Antibody Fv design against acyl carrier protein

The target was acyl carrier protein: MEELLEILEEINPDVDYSTCTTLIDDHLLDSFAILSLVSEIGDTFDVQIAPGDMIAKNFNSAEAIWAMIQRLEEEG

The starting Fv, with heavy (H:) and light (L:) chains each numbered sequentially, was: VH: EVTLKESGPALVKPTQTLTLTCTFSGFSLSTDDVGVGWIRQPPGKALEWLANIDWDDEKSYNPSLKNRLTISKDTSKNQVVLTMTNMDPVDTATYYCARLVKTVIDVWGQGTMVTVSS VL: DIQMTQSPSSLSASVGDRVTITCLASEDLIDFLAWYQQKPGKAPKLLIYAASSLESGVPSRFSGSGSGTDYTLTISSLQPEDFATYYCQQYNPGSRTFGGGTKVEIK

However plausible, all structures and binding effects here were predicted, not measured.

The first step changed L:aspartate 28 to isoleucine and L:aspartate 31 to tryptophan in CDR-L1, and L:proline 93 to methionine in CDR-L3. With these replacements, predicted binding suffered. Neither design could be placed reliably on the target, so contacts offered no explanation, and the starting design remained the current lead.

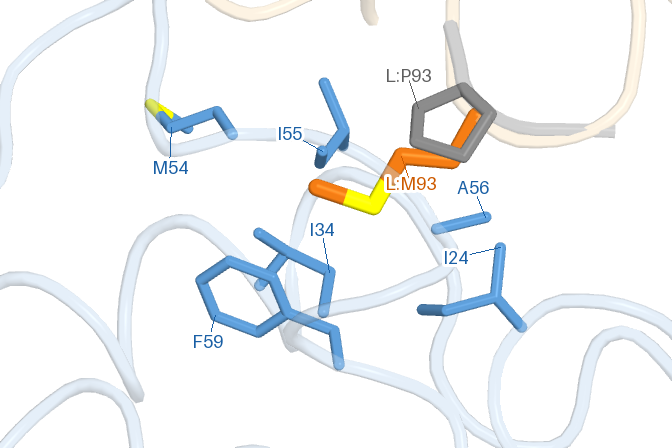
L:proline 93 to methionine near target Met54, Ile55 and Ala56, with the old side chain gray, the new one orange and target residues blue. Dashes in these pictures mark polar contacts in a single prediction; only those that persist from model to model count as bonds in the text.

The second step changed only L:aspartate 31 to asparagine. This mutant was expected to bind far more avidly and became the current lead. A well-defined complex emerged, in which L:Asn31 hydrogen-bonded to the backbone of target Ile24 and both lay against and hydrogen-bonded to target His27. Asparagine can donate hydrogen bonds where aspartate normally cannot, and shedding a negative charge probably also suited this acidic target.

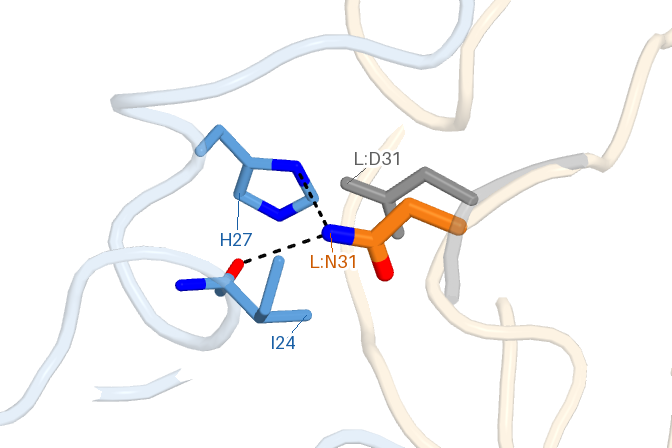
L:aspartate 31 to asparagine, with target Ile24 and His27.

Next came H:valine 104 to threonine in CDR-H3, L:tyrosine 49 to asparagine in the framework, and L:proline 93 to isoleucine. The variant's modelled affinity appeared far lower than the current lead's. H:Val104 and L:Tyr49 had rested against target Phe32, and L:Pro93 against target Met54, but now no dependable binding mode remained. Polar side chains may have suited the target's ring poorly, though no replacement was tested separately.

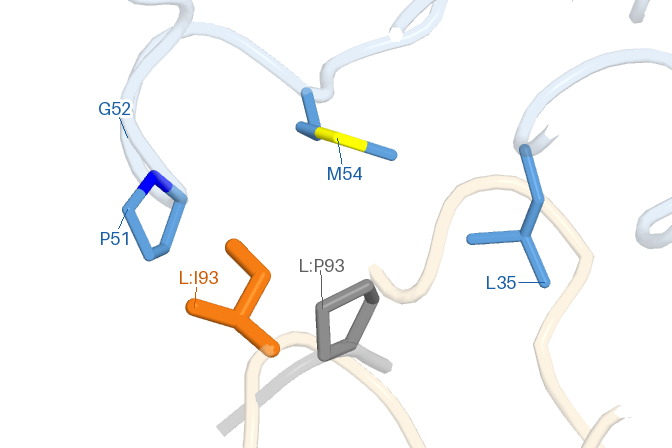
L:proline 93 to isoleucine, with target Leu35, Pro51 and Met54.

The fourth step took L:aspartate 28 to threonine, and computed binding weakened. The aspartate had touched target Ile55 and hydrogen-bonded to the backbone of target Ala56, whereas threonine only grazed that alanine. L:Pro93 gained a contact with target Pro51, but L:Ile30 lost target Phe59 and L:Phe32 lost target Met54. The backbone bond may therefore have helped seat the whole loop.

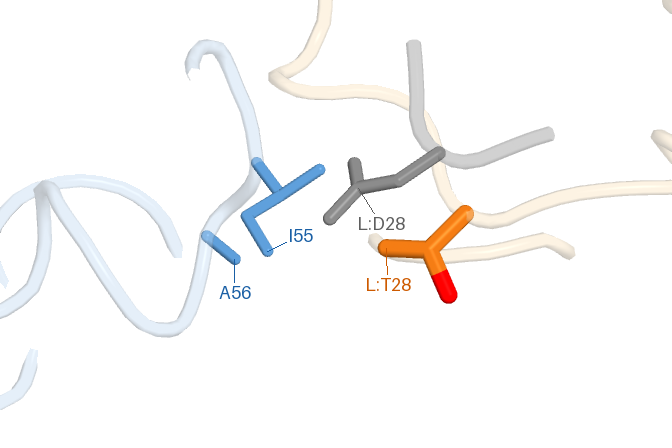
L:aspartate 28 to threonine, with target Ile55 and Ala56.

The fifth step combined H:aspartate 32 to serine in CDR-H1, H:threonine 103 to asparagine in CDR-H3, and L:asparagine 31 to aspartate. The mutant was predicted to bind far less avidly than the current lead, and its position became uncertain. H:Asp32 had made no lasting contact and H:Thr103 had merely brushed target Leu35. The likeliest cause was the reversal of the second step, which removed the amide serving target Ile24 and His27.

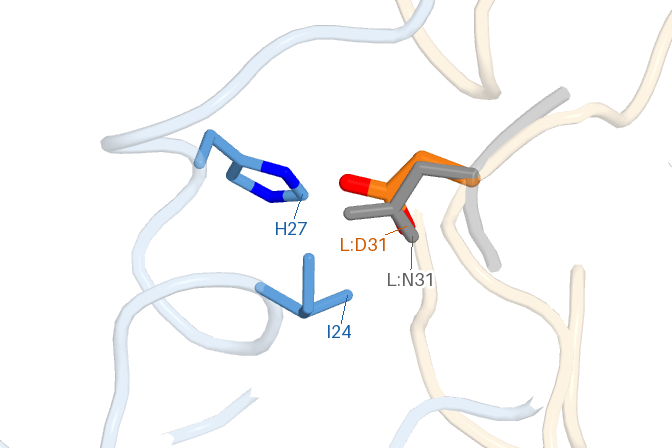
L:asparagine 31 to aspartate, with target Ile24 and His27.

Changing L:isoleucine 30 to tyrosine gave a variant with much lower computed affinity. The isoleucine had nestled among target Ile24, Met54, Ile55 and Phe59, while the variant had no reliable placement. A larger, hydroxyl-tipped ring probably fitted this hydrophobic patch badly.

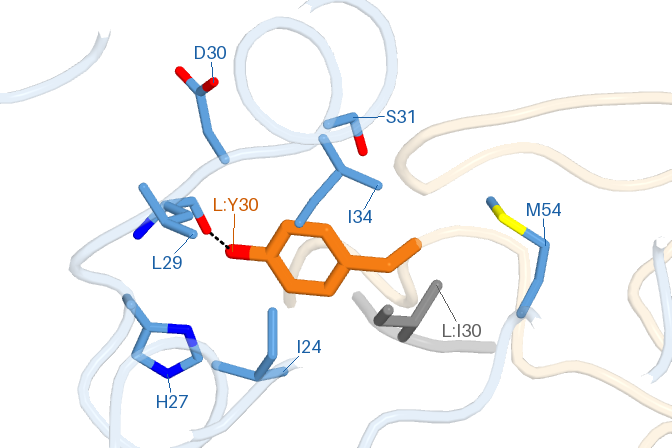
L:isoleucine 30 to tyrosine, with target Ile24, Ile34 and Met54.

As for the seventh step, L:aspartate 28 to phenylalanine, predicted binding fell sharply, and the complex was no longer well defined. Phenylalanine's side chain could not reproduce the hydrogen bond to target Ala56, and its bulk may explain why it fared worse than threonine.

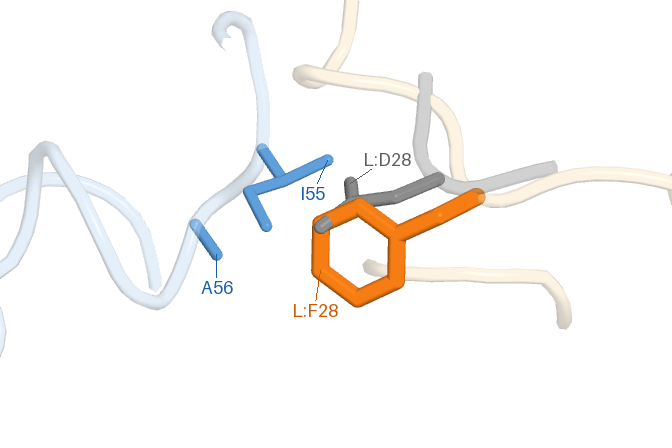
L:aspartate 28 to phenylalanine, with target Ile55 and Ala56.

The eighth step changed L:alanine 50 to valine in CDR-L2, along with L:tyrosine 91 to arginine and L:asparagine 92 to arginine in CDR-L3. This mutant was expected to bind far less tightly than the current lead. L:Ala50 had met target Asp30, L:Tyr91 had hydrogen-bonded to target Ser31, and L:Asn92 had skimmed target Pro51 and Met54. No trustworthy arrangement survived, despite positive charge that might have suited an acidic target, and the individual effects could not be separated.

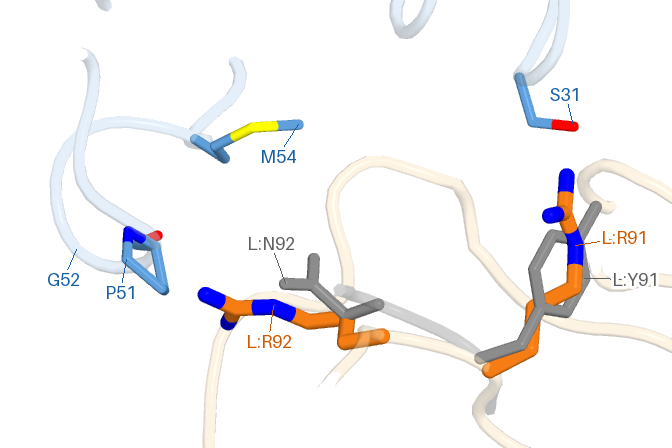
L:asparagine 92 to arginine and L:tyrosine 91 to arginine, with target Ser31, Pro51 and Met54.

The ninth step changed L:phenylalanine 32 to glutamate, and modelled affinity came out far lower. This CDR-L1 ring had covered target Ser31, Ile34 and Leu35 on a helix, and Met54 on a loop. The variant found no convincing position, plausibly because burying a carboxylate against this largely nonpolar surface is costly.

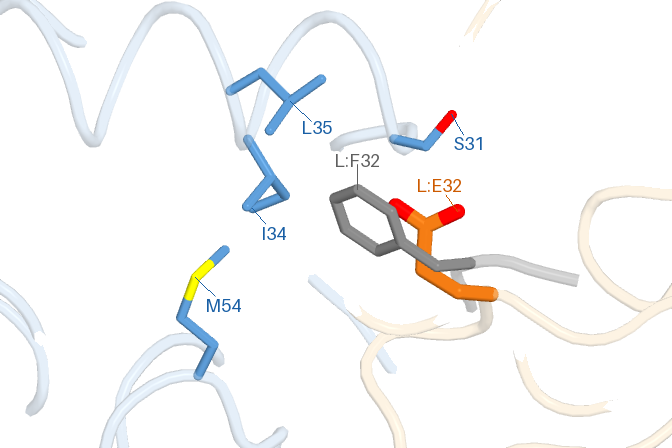
L:phenylalanine 32 to glutamate, with target Ser31, Ile34, Leu35 and Met54.

With the tenth step, L:asparagine 92 to isoleucine, predicted binding improved, and the replacement joined L:Asn31 in the current lead. Both side chains only grazed target Pro51 and Met54, so the contacts did not explain the gain. A nonpolar residue may simply have suited those neighbours better.

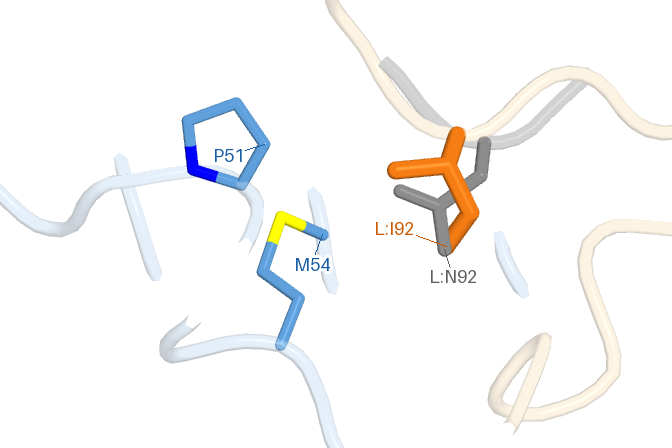
L:asparagine 92 to isoleucine, with target Pro51 and Met54.

The eleventh step changed H:threonine 103 to alanine, L:leucine 29 to isoleucine in CDR-L1, and L:arginine 96 to isoleucine in CDR-L3. The mutant was expected to bind more avidly, and all three were carried forward. H:Ala103 brushed target Leu35 as the threonine had, and neither light-chain position held a steady target contact before or after. Any benefit was perhaps indirect, and none of the three could be singled out.

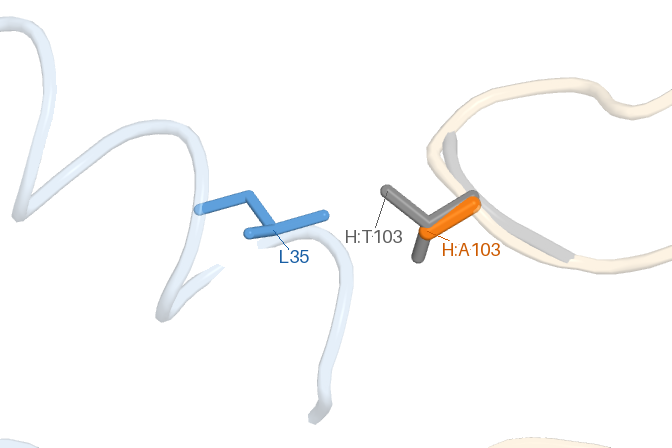
H:threonine 103 to alanine, with target Leu35.

The twelfth step took H:lysine 102 to methionine in CDR-H3. Computed affinity appeared far below the current lead's. The lysine had leaned on target Phe32, and the variant could not be placed with confidence. Since methionine can also pack against rings, the lost charge may have mattered, through a cation–π interaction or general attraction to the acidic target.

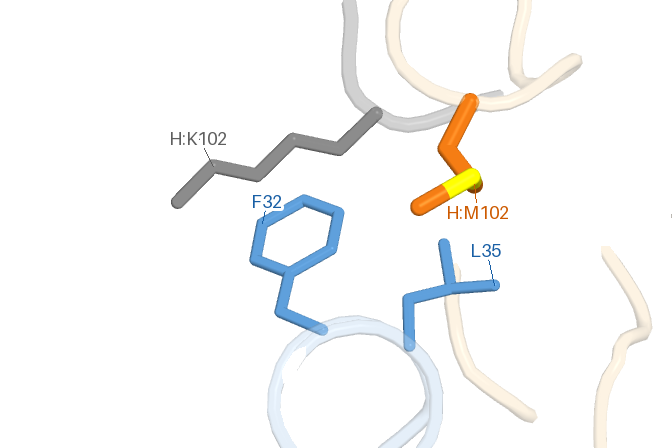
H:lysine 102 to methionine, with target Phe32 and Leu35.

Then came H:alanine 103 to asparagine, L:asparagine 31 to aspartate and L:isoleucine 92 to asparagine. Here predicted binding suffered greatly, leaving no clear binding mode. L:Asn31 had engaged target Ile24 and His27, L:Ile92 by now sat against target Pro51, and H:Ala103 had scarcely reached target Leu35. Undoing two earlier gains probably accounted for much of the loss.

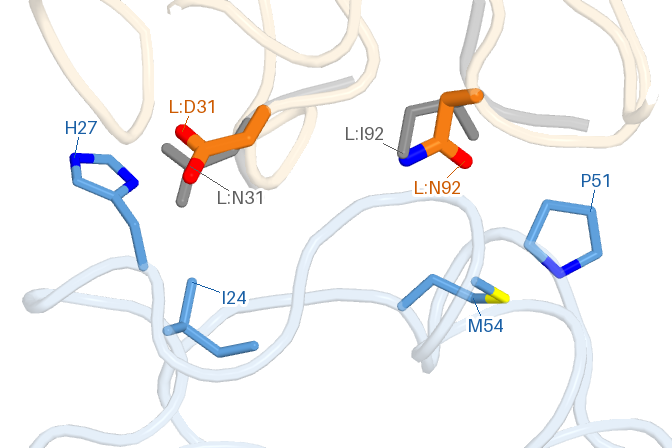
L:asparagine 31 to aspartate and L:isoleucine 92 to asparagine, with target Ile24, His27, Pro51 and Met54.

The fourteenth step changed L:phenylalanine 32 to methionine. This mutant was predicted to bind far less avidly than the current lead. Methionine kept the same target partners, Ser31, Ile34, Leu35 and Met54, and L:Asp28 even gained packing against target Ala56, so the contacts left the drop unexplained. Taken with the glutamate result, it suggested that a flat, rigid ring mattered beyond hydrophobicity alone.

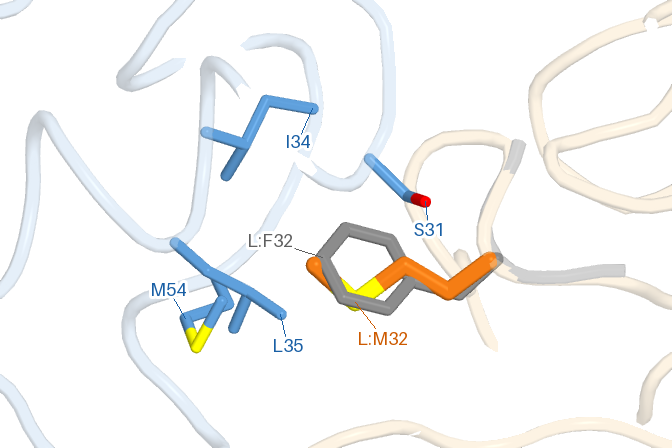
L:phenylalanine 32 to methionine, with target Ser31, Ile34, Leu35 and Met54.

The fifteenth step combined L:isoleucine 30 to leucine, L:alanine 50 to serine and L:tyrosine 91 to glutamate. The variant's modelled affinity was far lower. Leucine kept the isoleucine's partners and added target Ile34 and Phe59, while serine pressed against target Asp30 and hydrogen-bonded to target Ser31. Glutamate, however, hardly reached that target serine, losing the tyrosine's hydrogen bond and packing. That loss and the added negative charge may have outweighed the new contacts, although the glutamate was never tested alone.

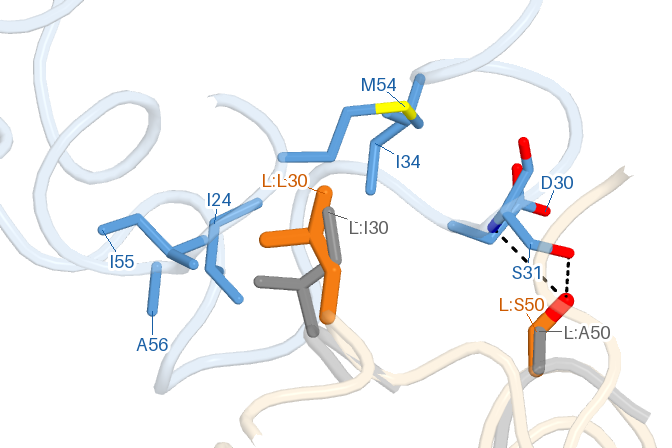
L:isoleucine 30 to leucine and L:alanine 50 to serine, with target Ile24, Asp30, Ser31, Ile34 and Met54.

The best design came from the eleventh step and was predicted to bind far better than the start, with a confidently modelled interface. It carried H:Ala103, L:Ile29, L:Asn31, L:Ile92 and L:Ile96: VH: EVTLKESGPALVKPTQTLTLTCTFSGFSLSTDDVGVGWIRQPPGKALEWLANIDWDDEKSYNPSLKNRLTISKDTSKNQVVLTMTNMDPVDTATYYCARLVKAVIDVWGQGTMVTVSS VL: DIQMTQSPSSLSASVGDRVTITCLASEDIINFLAWYQQKPGKAPKLLIYAASSLESGVPSRFSGSGSGTDYTLTISSLQPEDFATYYCQQYIPGSITFGGGTKVEIK

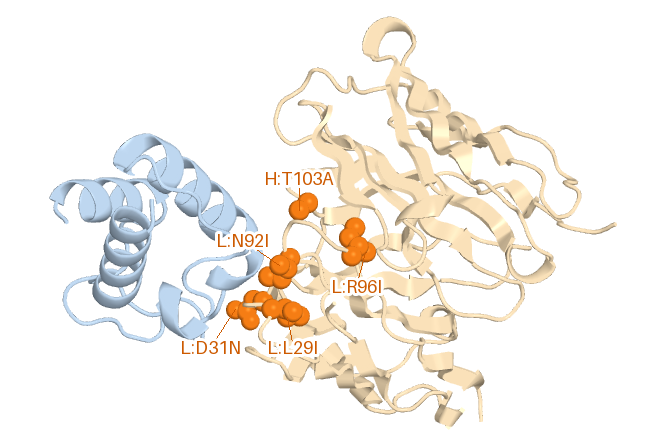
The whole final complex, with the target pale blue, the binder pale orange and side chains that differ from the start as orange spheres.

Overall, the predictions favored an interface centred on CDR-L1. They preferred a neutral amide at L:31 for target Ile24 and His27, aspartate at L:28 for the backbone of target Ala56, a branched aliphatic residue at L:30 for target Ile24, Met54 and Ile55, and an aromatic ring at L:32 over target Ile34 and Leu35. Around that core, they favored nonpolar L:Ile92 by target Pro51 and positively charged H:Lys102 on target Phe32. Keeping L:Tyr91 on target Ser31, L:Pro93 on target Met54, and H:Val104 and L:Tyr49 on target Phe32 also looked prudent, though these were changed only in combinations. The predictions disfavored acidic residues at L:31, L:32 and possibly L:91, bulky rings at L:28 or L:30, threonine at L:28, and methionine at L:32 or H:102.